User: How can a small helical binder grip a surface where greasy side chains lie among acidic loops and backbone groups that would otherwise bond to water? The target is conopressin-conophysin from Conus bayani.

Target: DVDDGLGVRPCMFCSFGQCVGPHICCGAGGCEIGTLEASTCHEENENPIPCHVFGDRCLLKHPGNVHGNCVSPGVCCTDDTCSMHVGCL

Starting minibinder: QLSRNLRRRGFMVEEVYEFQEEVFQEIIKGNYSPDELISLLELLKRIVEYLGKEYPEDIRKMGMTPEEYVSENSKRIDELIELARRKQ

The two are predicted to dock like this:
Amino acid sequence: DVDDGLGVRPCMFCSFGQCVGPHICCGAGGCEIGTLEASTCHEENENPIPCHVFGDRCLLKHPGNVHGNCVSPGVCCTDDTCSMHVGCL
Amino acid sequence: QLSRNLRRRGFMVEEVYEFQEEVFQEIIKGNYSPDELISLLELLKRIVEYLGKEYPEDIRKMGMTPEEYVSENSKRIDELIELARRKQ
């Protein structure tokens, strides 16, 4: 599990996408925030082991030009934060 | 508790203002369809509401109540949505 040659494990999924934060689940159709389905993502937030999210690459200029993944149209997430990002449209 | 601090993935209360300015510039430039920008602004409103609910102390550190933060930013976002609609 620790190193199966792929590195960091994928973040938990909700029914339509992937958990990107507490009460936040994002997929191709958009993000749900604070809904019943997105609230299942609280379990991922309790997990101290880092996880990665899937998507095309994007660049967050704040904080400090870090690469992330487009988790939903208009949303870019790194390991540490998510930001709205027109480049992910 | 520690896992929540280490897993800070989510949206930052301060970045809402910067993103609003970025979207305003994109409305003016016309690089994205107004529908795309409106959809993104509607998501930003939901994020503002979420941040007001879940991160009230971070908002207070900026000198605002969570209620002021949500009300003022939701109003500004609605103005941007209306501006984008006039570009259609």
């Amino acid at each position: 599990d620790v190193d199966d040659g792929l590195g960091v494990r994928p973040c938990m999924f909700c029914s339509f996408g992937q958990c990107v934060g507490p009460h936040i689940c994002c997929g191709a159709g958009g993000c749900e925030i604070g809904t019943l389905e997105a609230s299942t993502c609280h379990e991922e937030n309790e997990n101290p082991i880092p996880c990665h999210v899937f998507g095309d690459r994007c660049l967050l200029k704040h904080p400090g030009n870090v690469h992330g993944n487009c988790v939903s149209p208009g949303v870019c997430c790194t390991d540490d934060t998510c930001s709205m990002h027109v480049g992910c449209l | 508790q520690l896992s929540r601090n280490l897993r800070r993935r989510g949206f930052m209360v301060e970045e809402v203002y910067e993103f609003q300015e970025e979207v305003f510039q994109e409305i003016i430039k016309g690089n994205y369809s107004p529908d795309e920008l409106i959809s993104l602004l509607e998501l930003l409103k939901r994020i503002v509401e979420y941040l007001g609910k879940e991160y009230p102390e971070d908002i207070r550190k900026m000198g605002m109540t969570p209620e002021e933060y949500v009300s003022e930013n939701s109003k500004r976002i609605d103005e941007l949505i209306e501006l984008a609609r006039r570009k259609q």

Model: It has to cover the nonpolar groups while replacing the hydrogen bonds of the water it displaces. Every structure and outcome here is computed, with no binding measured.

User: What do the binder changes Arg7→Asp and Glu54→Thr do?

Model: Loop residue Arg7 rests on target Pro50, and Glu54 grazes target His23. The mutant is about as likely to bind, by the model. Asp7's backbone bonds to target Asn45, while binder Arg9 loses contacts. The best design so far, the parent sequence, stays the same until a mutant improves on it.

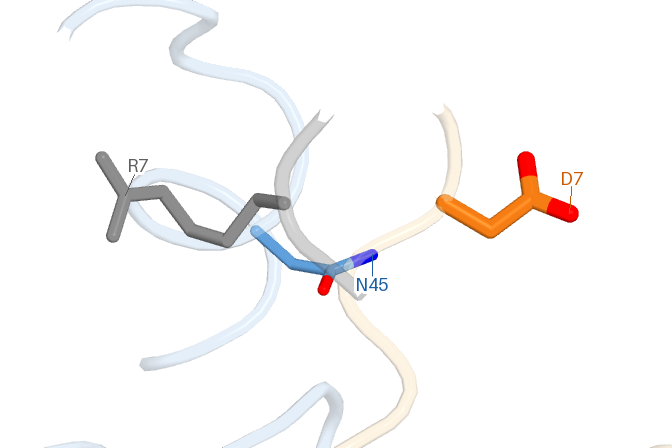
Arg7→Asp near target Asn45, with the old binder overlaid on the new pose, the old side chain gray, the new orange and the target blue. The close-ups each come from a single predicted structure, whose polar contacts are dashed; a bond that most other predictions lack is treated as absent in the text.

User: And Phe11→Asp with Phe19→Ala?

Model: Phe11 reaches from a loop to target Ile24, Val75, Cys82 and Ser83; Phe19, in helix 1, covers target Met84, His85 and Val86. A much weaker binder is expected, with no reliable placement. Lost nonpolar packing is a plausible cause.

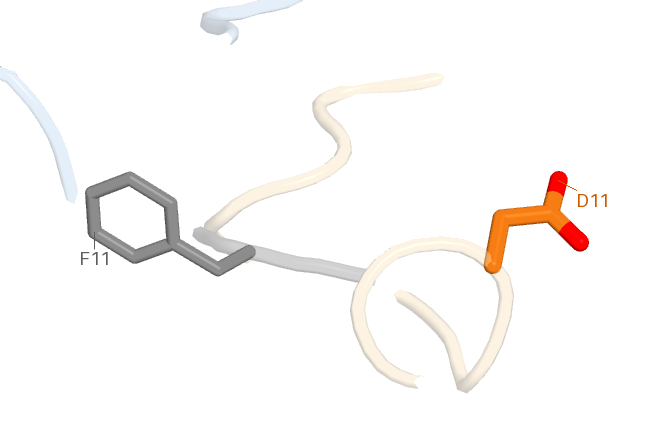
Phe11→Asp, with the old binder overlaid on the new pose.

User: What about Met12→Phe, Phe24→Tyr, Asn31→Ser and Asp35→Ser?

Model: Only Met12 reaches the target, brushing its Thr81. Predicted binding is essentially unchanged. Phe12 packs against that threonine, but binder Arg9 loses contacts, perhaps offsetting this.

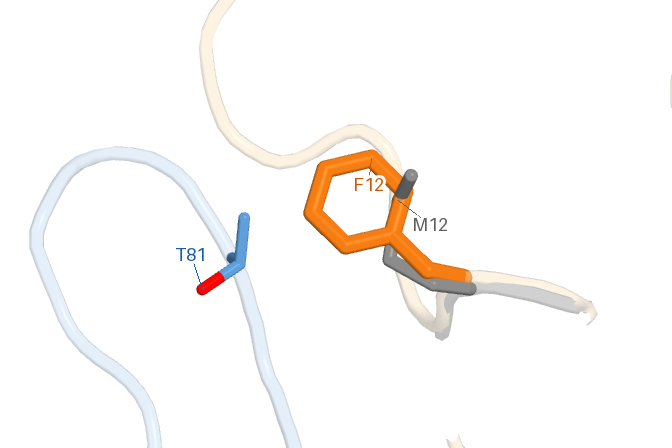
Met12→Phe beside target Thr81.

User: Arg9→Tyr, Phe11→Glu, Tyr32→Ser and Tyr50→Asp?

Model: Besides Phe11's patch, this involves Arg9 on target Val20 and Asp79 through Cys82, Tyr32 on target Val86 and Leu89, and Tyr50 on target His23, Ile24 and Ile33. The mutant is far less likely to bind, by the model, and finds no convincing pose. Carboxylates probably suit these greasy surfaces poorly, though no change is isolated.

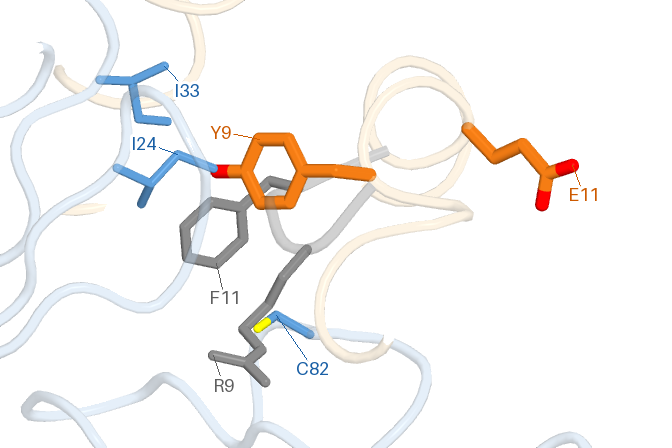
Arg9→Tyr and Phe11→Glu overlaid near target Ile24, Ile33 and Cys82.

User: How do Arg4→Leu, Gly10→Leu, Leu44→Tyr and Tyr50→Phe fare?

Model: Arg4 grazes target Asn45, Gly10's backbone bonds to target Thr81 and Cys82, Leu44 touches target Met84, and Tyr50 bonds to target Pro22's backbone. Expected strength is similar. Leu10 keeps the Cys82 bond, Tyr44 still meets Met84, and Phe50 covers target Ile24 and Ile33, suggesting that Tyr50's hydroxyl is dispensable.

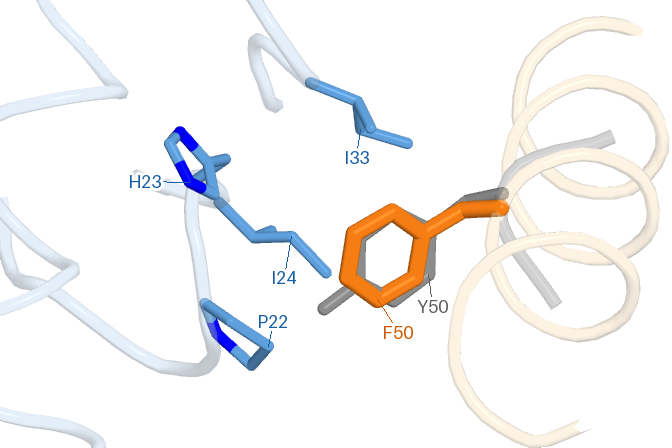
Tyr50→Phe among target Pro22, His23, Ile24 and Ile33.

User: Phe19→Glu, Gln20→Ile, Gln25→Glu and Arg46→Gln?

Model: Phe19 covers target Met84 through Val86, Arg46 skims target Cys31 and Ile33, and neither glutamine has a steady partner. The model finds binding about equally likely. The pose shifts, and Glu19 touches target Met84 and bonds to its backbone, possibly compensating for the ring.

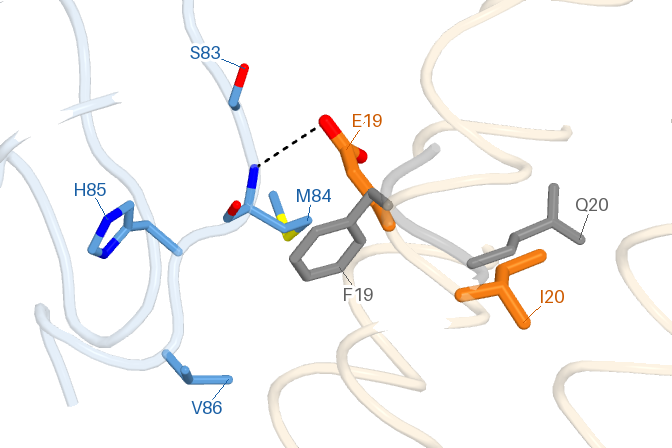
Phe19→Glu and Gln20→Ile with target Ser83 through Val86.

User: What of Ser3→Leu, Arg9→His, Met12→Phe and Ile47→Phe?

Model: Ser3 is free, Arg9 and Met12 lie by target Thr81, and Ile47, in helix 2, meets target Ile33 and Met84. The mutant is expected to be neither stronger nor weaker. In a shifted pose, His9 pairs backbones with target Val20 and Phe47 covers target Ile24 and Ile33, which may balance packing lost by binder Phe11.

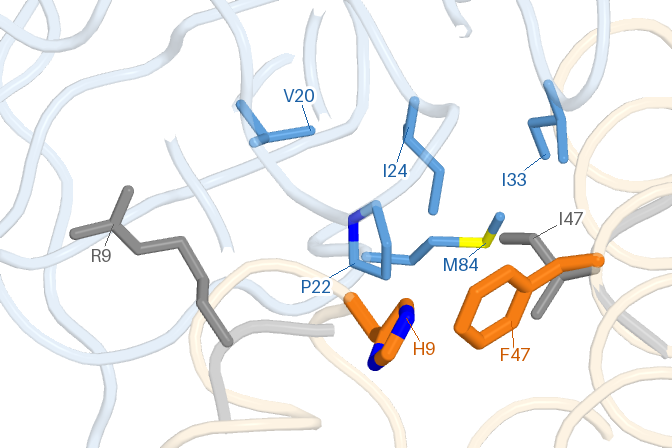
Arg9→His and Ile47→Phe overlaid near target Val20, Pro22, Ile24, Ile33 and Met84.

User: Phe11→Asn and Tyr55→Trp?

Model: Phe11 sits against target Ile24 and Val75, while Tyr55 just reaches target Pro22. Binding is about as likely, by the model. Neither new residue holds a contact, but the binder moves, its Gln1 bonding to target Thr81 and its Leu2 to target Cys82. That rearrangement may cover for the missing ring.

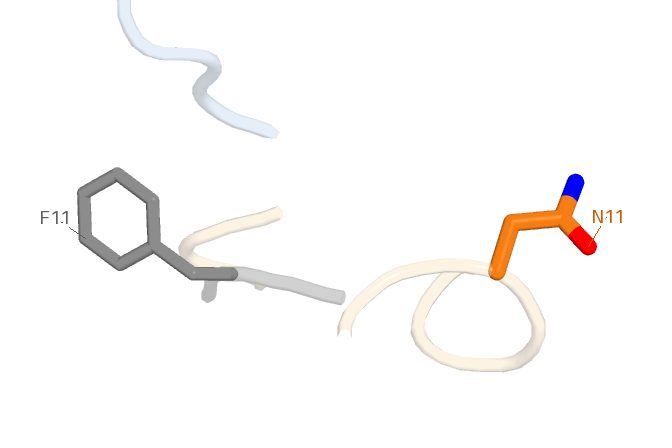
Phe11→Asn, with the old binder superimposed on the new pose.

User: And Ser3→His with Tyr32→Glu?

Model: Ser3 has no partner; loop residue Tyr32 lies on target Val86 and Leu89 and bonds to the valine's backbone. Predicted strength holds level. Glu32 keeps only the Leu89 contact, so the bond appears optional.

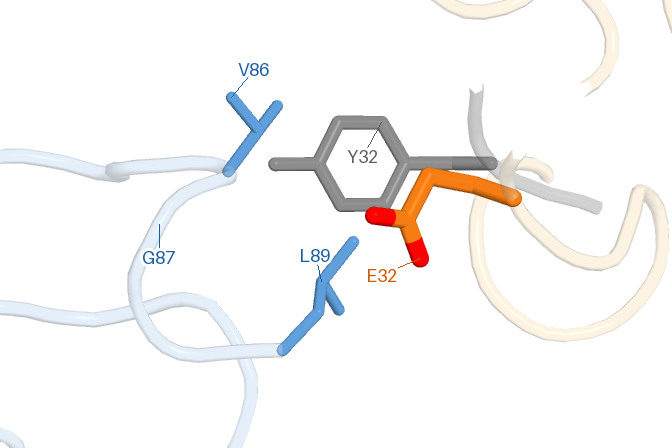
Tyr32→Glu beside target Val86, Gly87 and Leu89.

User: Arg8→Lys and Gly10→His?

Model: Arg8 brushes target Asp80, and Gly10 bonds to target Thr81 and Cys82. A comparable binder is expected. His10 keeps the Cys82 backbone bond. Lys8 forms a salt bridge with target Glu44 but also nears the target's Arg9, so attraction and repulsion may cancel.

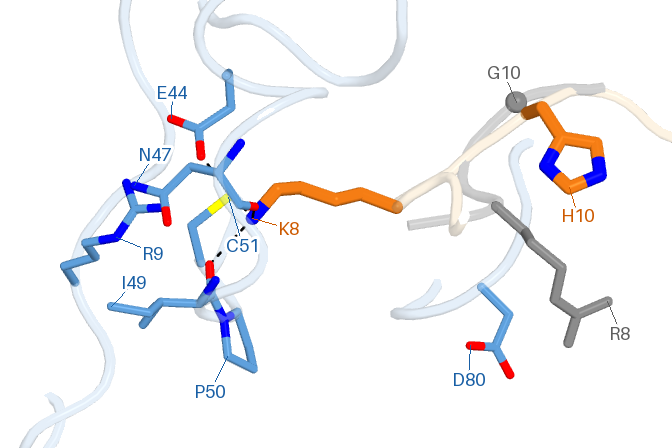
Arg8→Lys and Gly10→His with target Arg9, Glu44, Cys51 and Asp80.

User: What about Met12→Arg and Glu15→Thr?

Model: Both touch only lightly, Met12 at target Thr81 and Glu15, in helix 1, at target His62, Cys82 and Ser83. This mutant is more likely to bind, by the model, and becomes the parent sequence. Arg12 packs against Thr81, while Thr15 has no steady contact. A more positive binder may suit the nearby target Asp79 and Asp80, though neither change can be credited alone.

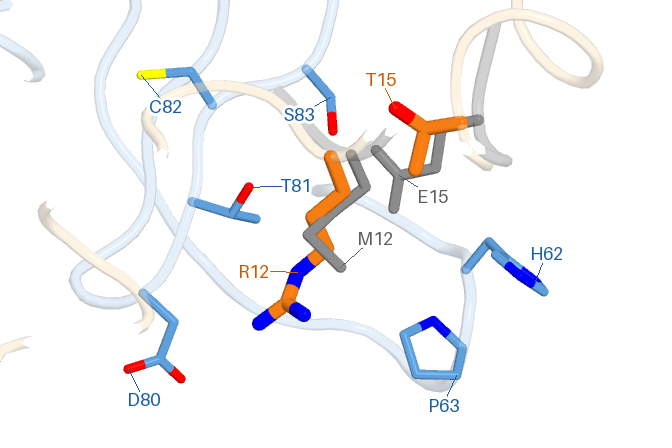
Met12→Arg and Glu15→Thr near target His62 and Asp80 through Ser83.

User: Gln1→Asn, Phe19→Glu, Leu44→Met and Met62→Leu?

Model: Phe19 covers target Met84 and Val86, Leu44 grazes Met84, and the other two lack partners. The mutant is expected to be a weaker binder. Asn1 pairs backbones with target Glu44, Asn47 and Ile49, but the pose shifts and binder Gly10 and Tyr32 lose hydrogen bonds, which may cost more.

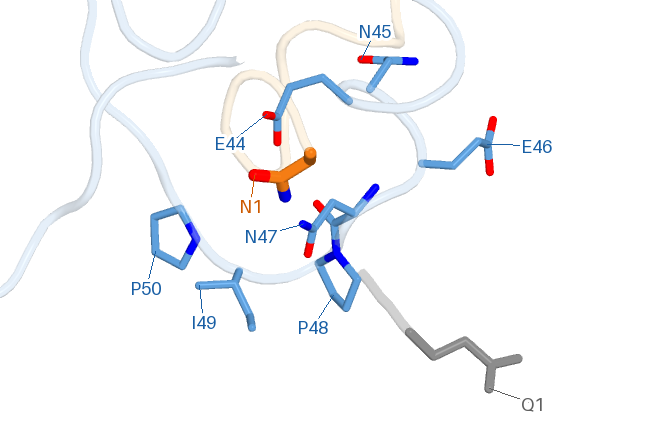
Gln1→Asn overlaid beside target Glu44 through Pro50.

User: How about Arg12→Phe, Thr15→Glu, Tyr17→Lys and Gln20→Glu?

Model: Only Arg12 has a steady contact, with target Thr81. By the model, binding is less likely. Phe12 keeps that contact and Glu15 bonds to target Ser83, but a shifted pose loses packing at target Val86 and Leu89. Undoing the earlier charge changes may contribute.

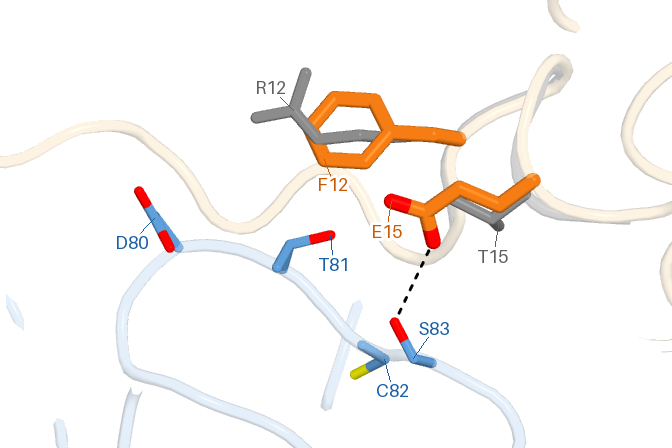
Arg12→Phe and Thr15→Glu with target Asp80 through Ser83.

User: Tyr32→Met and Tyr55→Trp?

Model: Tyr32 holds target Val86 and Leu89, and Tyr55 skims target Pro22. Expected binding hardly moves, although the pose does. Met32 keeps Leu89 and Trp55 has no partner, again suggesting that neither tyrosine is essential.

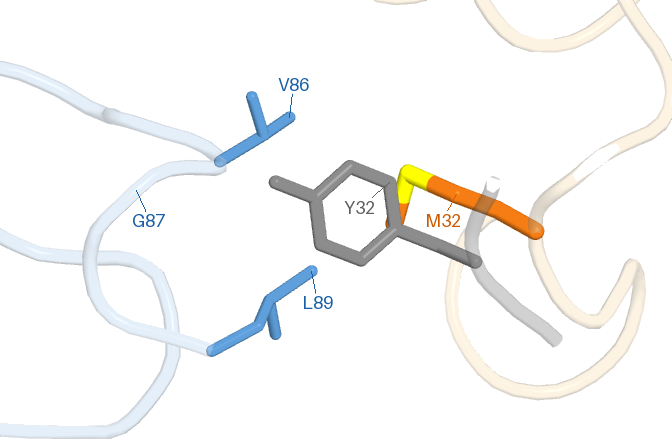
Tyr32→Met beside target Val86, Gly87 and Leu89.

User: What do Phe19→Glu, Gln20→Ile and Leu44→Met do?

Model: Phe19 lies on target Met84 and Val86, Leu44 grazes Met84, and Gln20 is free. A stronger binder is expected, and this becomes the parent sequence. Glu19 bonds to target Ser83, and binder Glu19, Met44 and Phe11 all pack around target Met84. Enclosing that methionine beside a polar bond may help, but context matters, since each change also appears in a mutant with no gain.

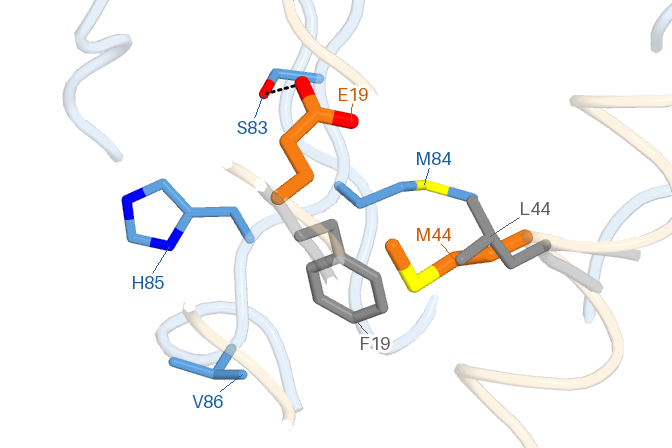
Phe19→Glu and Leu44→Met with target Ser83 through Val86.

User: Arg8→Gln, Phe11→Val, Arg12→Tyr and Met44→Leu?

Model: Arg8 brushes target Asp80, Phe11 spans target Ile24, Val75 and Cys82 through Met84, Arg12 bonds to target Thr81, and Met44 meets target Met84. The mutant is much less likely to bind, by the model. Tyr12 and Leu44 still pack, but Val11 scarcely reaches Ile24, and in the shifted pose binder Gly10 loses its Cys82 bond. Valine may be too short to anchor the loop, though the other changes could contribute.

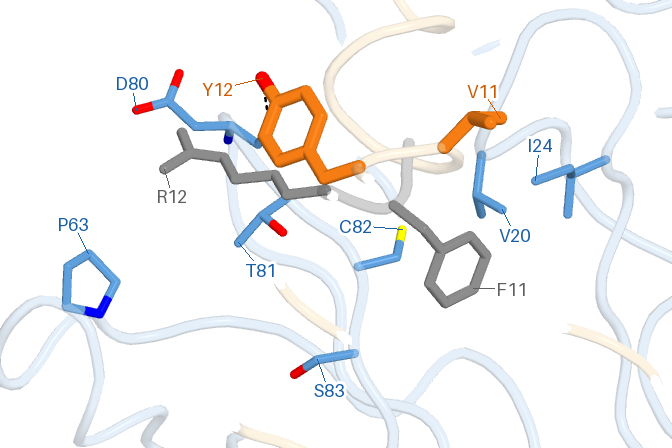
Phe11→Val and Arg12→Tyr near target Val20, Ile24 and Asp80 through Ser83.

User: And Arg9→Asn, Arg12→Phe, Tyr32→Lys and Tyr50→Leu?

Model: Arg9 touches target Val20, Asn45 and Asp79, Arg12 target Thr81, Tyr32 target Val86 and Leu89, and Tyr50 target Ile24 and Ile33. Predicted strength is about the same. Asn9 pairs backbones with target Gly21 and Asp80, and the other replacements retain much of the packing, which seems to suffice even without Arg12's charge.

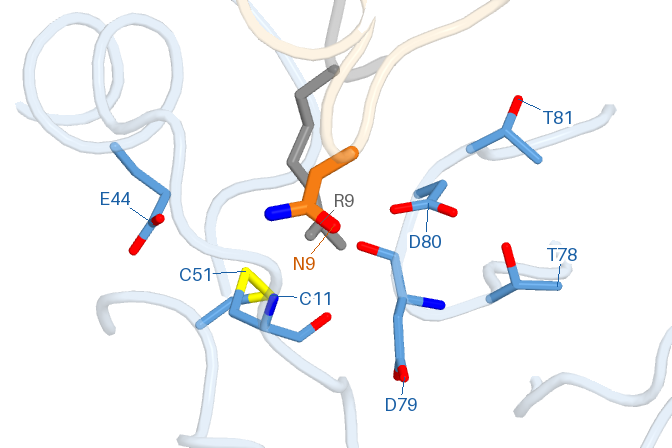
Arg9→Asn near target Cys51 and Thr78 through Thr81.

User: Arg9→Tyr, Phe11→Gly, Tyr32→Gly and Leu43→Lys?

Model: The first three hold the patches just described, and Leu43, in helix 2, rests on target Cys31 and Met84. The mutant is expected to be a far weaker binder, with no dependable pose. Stripping two rings while putting a charge against nonpolar surface is a likely explanation.

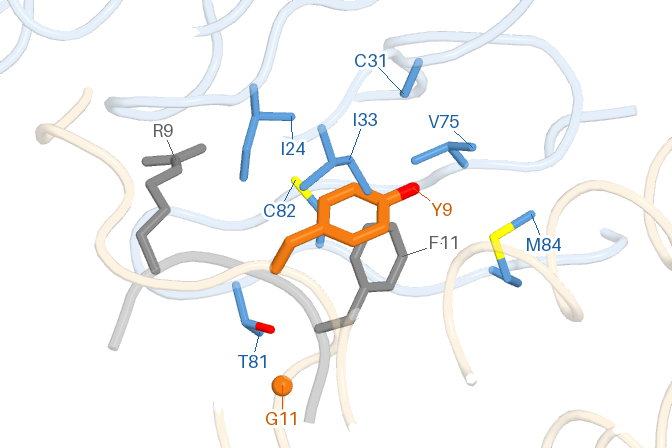
Arg9→Tyr and Phe11→Gly overlaid near target Ile24, Val75, Cys82 and Met84.

User: What about Gln1→Asn, Phe24→Tyr, Gln25→Glu and Lys87→Leu?

Model: None steadily touches the target. The mutant is slightly more likely to bind, by the model, and becomes the parent sequence. The replacements also lack partners, so contacts do not explain the gain.

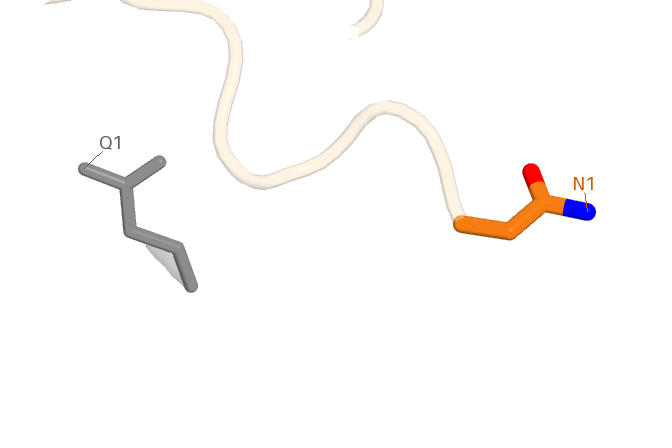
Gln1→Asn, with the old binder overlaid on the new pose.

User: Which design comes out best?

Model: That mutant, which is expected to be a far stronger binder than the start. It carries Gln1→Asn, Met12→Arg, Glu15→Thr, Phe19→Glu, Gln20→Ile, Phe24→Tyr, Gln25→Glu, Leu44→Met and Lys87→Leu.

Final sequence: NLSRNLRRRGFRVETVYEEIEEVYEEIIKGNYSPDELISLLELMKRIVEYLGKEYPEDIRKMGMTPEEYVSENSKRIDELIELARRLQ

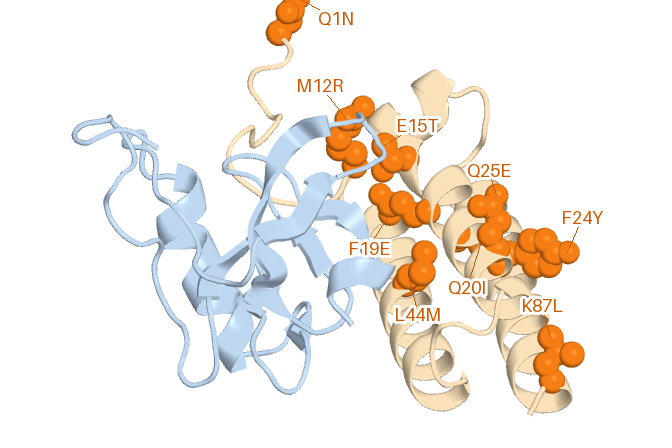
The final complex, with the target pale blue, the binder pale orange and side chains that differ from the start as orange spheres.

User: So what does this target want from a binder?

Model: The predictions favor a nonpolar core around target Met84, built from binder Phe11, Leu40, Leu43, Met44 and Ile47, with the Phe11 ring also covering target Ile24 and Val75. Next to it, the backbone at binder position 10 pairs with target Cys82, and a sizeable hydrophobic residue at position 50 meets target Ile24. At the rim, they favor binder Arg12 with Thr15, and Glu19 bonding to target Ser83 in the company of binder Ile20 and Met44. Binder positions 9, 12 and 32 accept varied side chains.

They disfavor removing several nonpolar contacts together or crowding charges onto the greasy patch. Every large predicted loss includes replacing Phe11 among other changes, and the one mutant that tolerates its removal adopts a different pose. Extra contacts from the binder's N-terminal loop are no dependable sign of better predicted binding.